# Nanobody design against a bacterial bS18 acetyltransferase

The target is a bacterial [ribosomal protein bS18]-alanine N-acetyltransferase.

Target sequence: MEAGDIDEVLEIERESFPKPWTRPMFEGELKNPVAFSYTLTLRPREGVVEIGGYCVLWVVHGEGHILNIAVNPKYRGKGVATRLLSLMLALMKRNMVYEVFLEVRVSNEVARGLYRKFGFRESFVRKNYYGDEDAIVMVLDL

Starting nanobody, numbered sequentially along the chain: EVQLVESGGGVVQPGGSLRLSCVASRISLNLFAIAWYRQTPGNQRDWLATIFPRGSTAYADSVKGRFTVSRDNAKNTVYLQMNSLRPEDTALYYCRDIYGPYWGQGTLVTVSS

Folding the sequences together gives this model.
Amino acid sequence: MEAGDIDEVLEIERESFPKPWTRPMFEGELKNPVAFSYTLTLRPREGVVEIGGYCVLWVVHGEGHILNIAVNPKYRGKGVATRLLSLMLALMKRNMVYEVFLEVRVSNEVARGLYRKFGFRESFVRKNYYGDEDAIVMVLDL
Amino acid sequence: EVQLVESGGGVVQPGGSLRLSCVASRISLNLFAIAWYRQTPGNQRDWLATIFPRGSTAYADSVKGRFTVSRDNAKNTVYLQMNSLRPEDTALYYCRDIYGPYWGQGTLVTVSS
């Protein structure tokens, strides 16, 4: 992810989350030494490059933390989330990560199902974390 | 929704010490990864330190050895102990839950003679 990607990322972010990350948050993570920010770019036709999805993750002392992952609505149902997650886990393995964490809304059955397919297990619940809903912390041992 | 409140900022001389506090409503901070950031005018927020739910900590190289993050579960508070302060540490300091967009309003630290 480059600074020039953030406008397109913010468009996707606003469509993906009830409380989206702000521009300063994405910009701050680009320079954060423990953060890795990636875009998956797609070429649907000649001369056109679009962001299919993006992620932000941290690697700290053998822990991996998936802070944000989203798929461009135009590319939902086309395996973009699976490709992003596979790339993130491969990066984490190369950086000696042994345990990976994420949080997800309880109601997000699609994301929870995807994470289970990758071997994430539900660890505990953060009550009322979103204000209107609980969060589930999911953990993967690498 | 989660609300985080920073406090403990002020004016201090170079070489001095200051302790910042991060207090949360409606959640137990011992279940969260809480990070400290700082921001100078015209710049983006810089990550400084994180305390994780299991008690492990991480620090940016710029503050390692001078700053210590800790948690007091009885007070539901995360602290940033800042020692050997330098003029370049002058900034607005924020605490954040690393998974969400939840920031406090910040607390100002000024290091000047």

All structures and binding outcomes here are computed, and none is measured.

## Trial 1: Pro101 to Phe

With Phe replacing the binder's Pro101 in CDR3, predicted binding is much weaker. The proline rests against target Lys19 and Met25, whereas the variant has no reliable placement on the target. A bulky, rigid ring may not fit here.

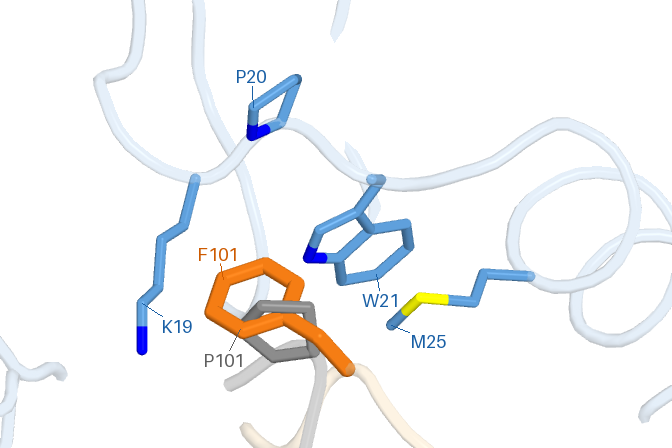
Pro101 to Phe near Lys19 and Met25, with the old side chain gray, the new one orange and target residues blue. Each close-up shows one of several predicted models, with close polar atoms joined by dashes; the discussion ignores those that don't recur across predictions.

## Trial 2: Tyr99 to Phe

Changing CDR3 Tyr99 to Phe makes the binder underperform badly in silico. The tyrosine hydrogen-bonds to target His65 and lies against His65, Leu67, Leu102 and Glu103. Phe lacks only the hydroxyl, yet the complex becomes uncertain, suggesting that this polar tip helps anchor the loop.

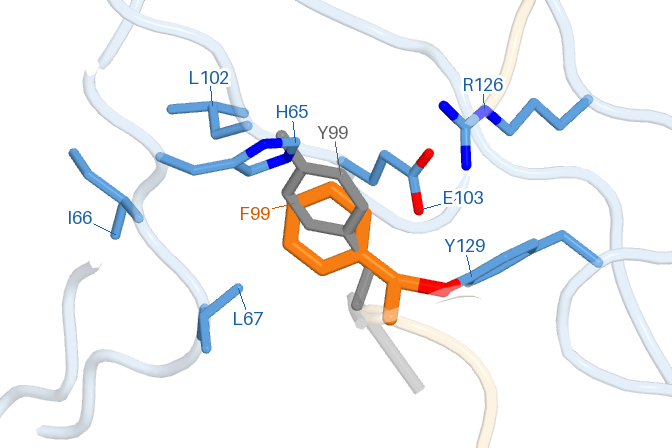
Tyr99 to Phe beside target His65, Leu67, Leu102 and Glu103.

## Trial 3: Tyr99 to Arg

Computed binding goes down sharply when the binder's Tyr99 becomes Arg. No dependable binding position emerges. Although Arg could in principle pair with target Glu103, a flexible, charged chain is probably a poor replacement for a ring lying against the target's leucines.

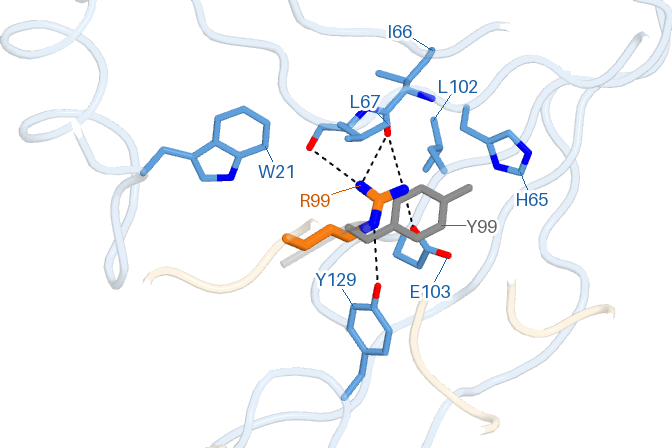
Tyr99 to Arg among target His65, Leu67 and Glu103.

## Trial 4: Pro101 to Lys

With Lys in place of Pro101, the binder outperforms the starting design in silico. Lys keeps the contacts with target Lys19 and Met25, reaches Trp21 and hydrogen-bonds to the backbone of Lys19. Its slender, polar-tipped chain plausibly fits where Phe cannot.

Elsewhere, binder Gln44 gains a hydrogen bond to target Glu27, and binder Tyr99 gains one to the target's Phe101 backbone. The binder's Tyr37, Tyr102 and Trp103 lose contact with target Glu29, Tyr129 and Met25, respectively. Lys101 is carried forward.

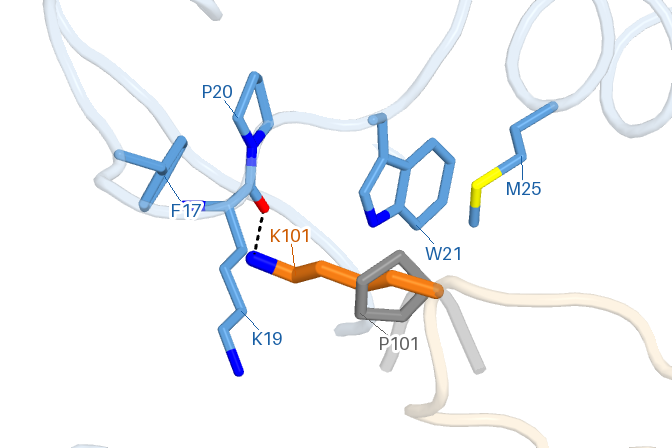
Pro101 to Lys beside target Lys19, Trp21 and Met25.

## Trial 5: Tyr99 to Arg, with Lys101 present

Replacing Tyr99 with Arg in the Lys101 binder gives far weaker predicted binding than the best design so far. Here the tyrosine hydrogen-bonds to target His65 and the Phe101 backbone, while its own backbone bonds to target Tyr129. Arg again leaves the complex unresolved, so the need for tyrosine seems to hold in both backgrounds.

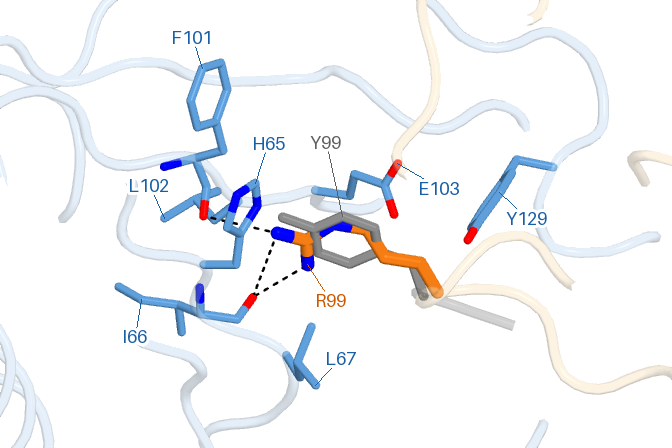
Tyr99 to Arg near target His65, Phe101 and Tyr129.

## Trial 6: Phe32 to Tyr

Computed binding goes up when CDR1 Phe32 becomes Tyr. Both rings lie against target Arg126 and Tyr129, so the contacts do not explain the gain. A hydroxyl may simply suit these polar neighbors. Tyr32 joins Lys101 in the best design so far.

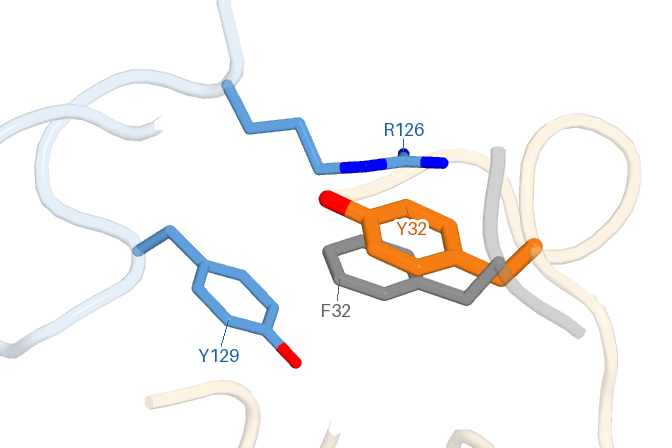
Phe32 to Tyr next to target Arg126 and Tyr129.

## Trial 7: Gly100 to Asp

Putting Asp in place of CDR3 Gly100 makes predicted binding much weaker. The backbone hydrogen bond to target Tyr129 survives, and binder Gln44 even adds one to the target's Gly28 backbone. These contacts leave the drop unexplained. The loop may need glycine's conformational freedom, or may tolerate an unpaired charge poorly.

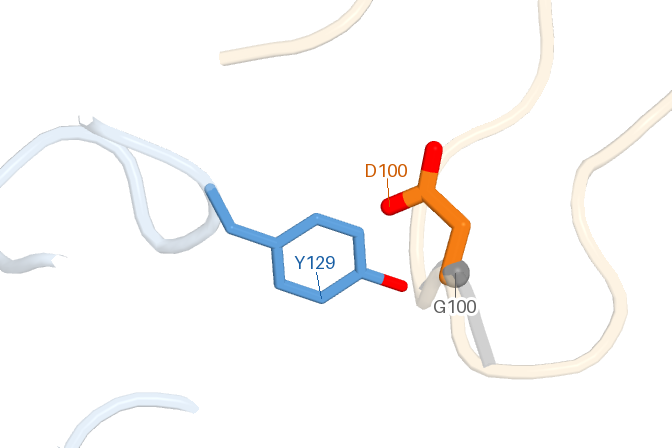
Gly100 to Asp beside target Tyr129.

## Trial 8: Ile98 to Tyr

A binder with Tyr instead of CDR3 Ile98 underperforms by a wide margin in silico. Ile nestles against target Trp58, His65 and Leu67, a largely hydrophobic patch on the strands. The variant cannot be placed with confidence, perhaps because the long ring crowds this patch.

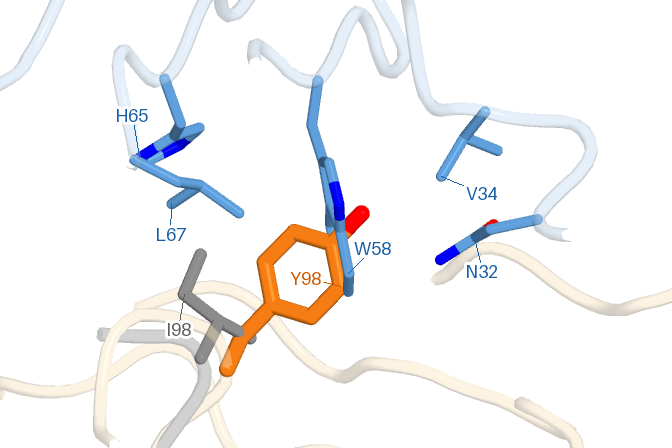
Ile98 to Tyr, with the variant laid onto the earlier design's pose near target Trp58, His65 and Leu67.

## Trial 9: Tyr99 to Pro

Predicted binding is far weaker after the binder's Tyr99 is changed to Pro. The variant has no trustworthy position on the target. Proline offers neither the ring that meets target Leu67 and Leu102 nor a hydroxyl for His65, and it may also distort CDR3.

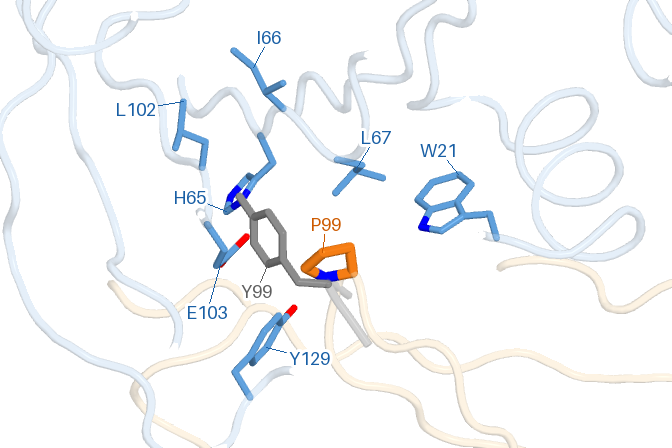
Tyr99 to Pro near target His65, Leu67 and Leu102.

## Trial 10: Tyr99 to His

Exchanging the binder's Tyr99 for His sends computed binding steeply down. His retains the hydrogen bonds to target His65 and Tyr129 and still touches Leu67 and Glu103. It loses the contact with target Leu102 and the bond to the Phe101 backbone. Taken with the other substitutions here, this suggests that the site needs tyrosine's ring, reach and hydroxyl together.

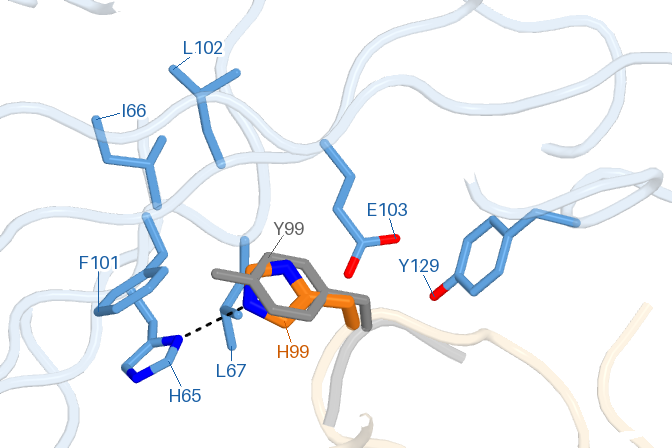
Tyr99 to His among target His65, Phe101, Leu102 and Glu103.

## Trial 11: Thr57 to Gly

The binder strongly underperforms in silico when CDR2 Thr57 becomes Gly. Both residues make the same backbone hydrogen bond to target His61, so the contacts offer no explanation. Threonine favors an extended backbone, and glycine may leave this stretch too flexible.

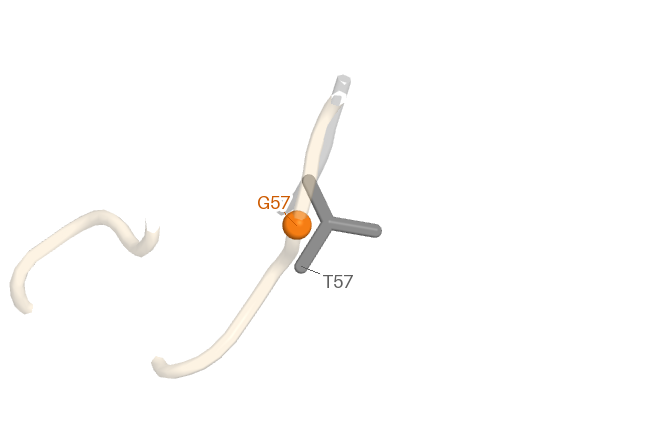
Thr57 to Gly, with no target residue close enough to be drawn.

## Trial 12: Pro53 to Ile

With Ile replacing CDR2 Pro53, predicted binding is stronger. Pro has no lasting contact with the target, while Ile sits against target His65 and Phe101 and makes a backbone hydrogen bond to Glu63. The gain plausibly combines new hydrophobic contact with a backbone NH, which proline lacks.

Binder Glu1 takes up contact with target Tyr129 as binder Val2 and Tyr32 give it up. Binder Ala35 meets target Trp58, and binder Gln44 shifts its close contact from target Glu27 to Pro24. Ile53 is carried forward with Tyr32 and Lys101.

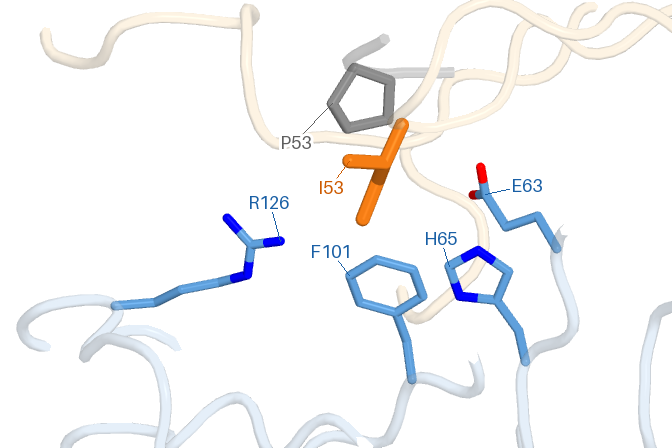
Pro53 to Ile beside target Glu63, His65 and Phe101.

## Trial 13: Arg54 to Lys

Computed binding goes down on changing CDR2 Arg54 to Lys. The salt bridge with target Glu99 remains, but the backbone hydrogen bond to Glu63 disappears. Among other shifts, binder Leu31 leaves target Phe124 and binder Ala35 leaves target Trp58. Charge alone seems insufficient, and arginine's broader tip may hold the loop in a better position.

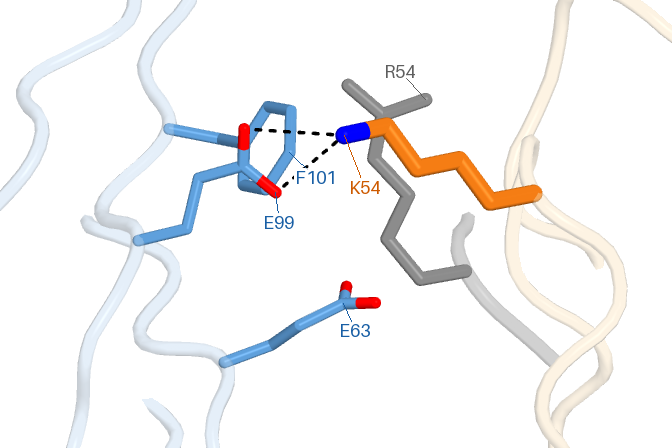
Arg54 to Lys near target Glu63 and Glu99.

## Trial 14: Leu31 to Met

Substituting Met for CDR1 Leu31 leaves predicted binding essentially unchanged. Each touches target Phe124 and bonds to Arg126 through its backbone, so either of these similarly sized hydrophobic side chains appears adequate. The best design so far keeps Leu31.

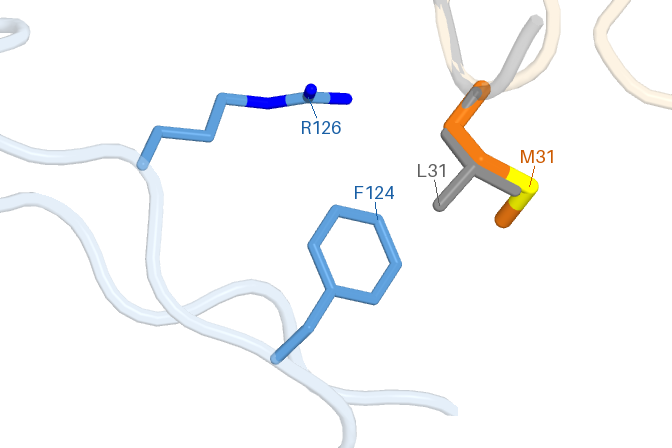
Leu31 to Met beside target Phe124 and Arg126.

## Trial 15: Ile53 to Tyr

With Tyr in place of Ile53, the binder underperforms the best design so far in silico. Tyr still touches target His65 and Phe101, extends to Phe124 and hydrogen-bonds to Arg126. However, its backbone bond to target Glu63 is lost, even as binder Ser56 gains a bond to that residue. Binder Glu1, Ala35 and Gln44 also lose contacts. The larger ring may win its new partners by displacing the loop.

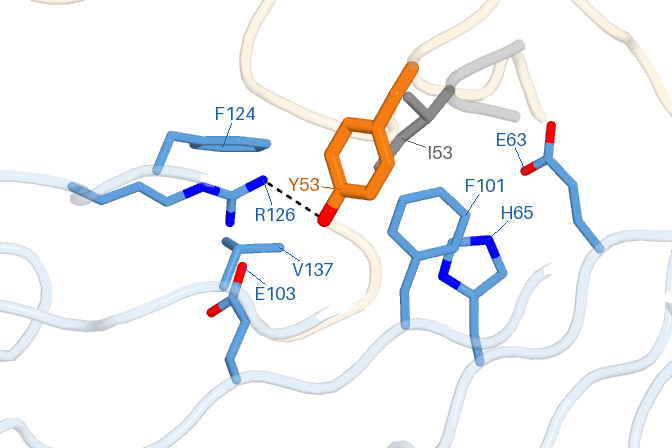
Ile53 to Tyr among target Glu63, His65, Phe101, Phe124 and Arg126.

## Trial 16: Ile98 to Val

Shortening the binder's Ile98 to Val makes predicted binding much weaker. Val still meets target Trp58 and Leu67 but no longer reaches His65. Binder Ala35 also leaves target Trp58, amid gains and losses elsewhere. Since the larger Tyr fares poorly too, this patch seems to demand a close match in size and shape.

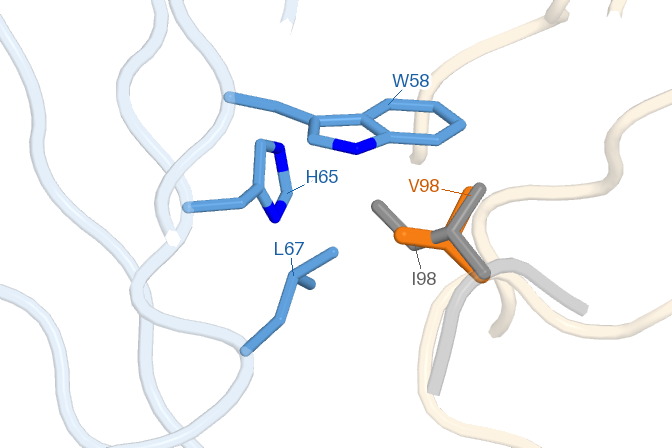
Ile98 to Val against target Trp58, His65 and Leu67.

## The overall best design

The best design comes from trial 12 and carries Phe32 to Tyr, Pro53 to Ile and Pro101 to Lys. Its predicted binding is much stronger than that of the starting design, and its interface is modelled with confidence. In this complex, binder Tyr32 also hydrogen-bonds to target Arg126.

Final sequence: EVQLVESGGGVVQPGGSLRLSCVASRISLNLYAIAWYRQTPGNQRDWLATIFIRGSTAYADSVKGRFTVSRDNAKNTVYLQMNSLRPEDTALYYCRDIYGKYWGQGTLVTVSS

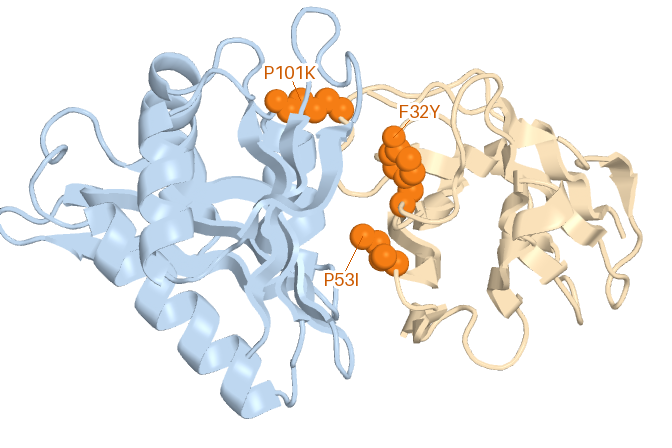
The whole final complex, with the target pale blue, the binder pale orange and the side chains that differ from the start as orange spheres.

## What this target wants from a binder

The predictions favor a closely fitted CDR3 against the target's strands. Binder Ile98 covers target Trp58, His65 and Leu67, while binder Tyr99 reaches Leu102 and hydrogen-bonds to His65 and the Phe101 backbone. Gly is favored over Asp at binder position 100, and flexible Lys over Pro or Phe at 101, beside target Lys19 and Trp21.

In CDR2, they favor a compact hydrophobic Ile53 against target His65 and Phe101, with Arg54 pairing with target Glu99. Both bond to target Glu63 through their backbones. In CDR1, Tyr32 is preferred beside target Arg126, and position 31 accepts Leu or Met against target Phe124. The framework adds contacts untested by substitution, including binder Asp46 with target Lys31 and binder Trp47 with target Asn32, Pro33 and Val34.

The predictions argue most strongly against replacing the binder's Tyr99, resizing Ile98, or introducing Asp100, Phe101 or Gly57. Tyr53 and Lys54 cost less but are also disfavored, so neither extra contacts nor a conserved charge is enough to preserve computed binding.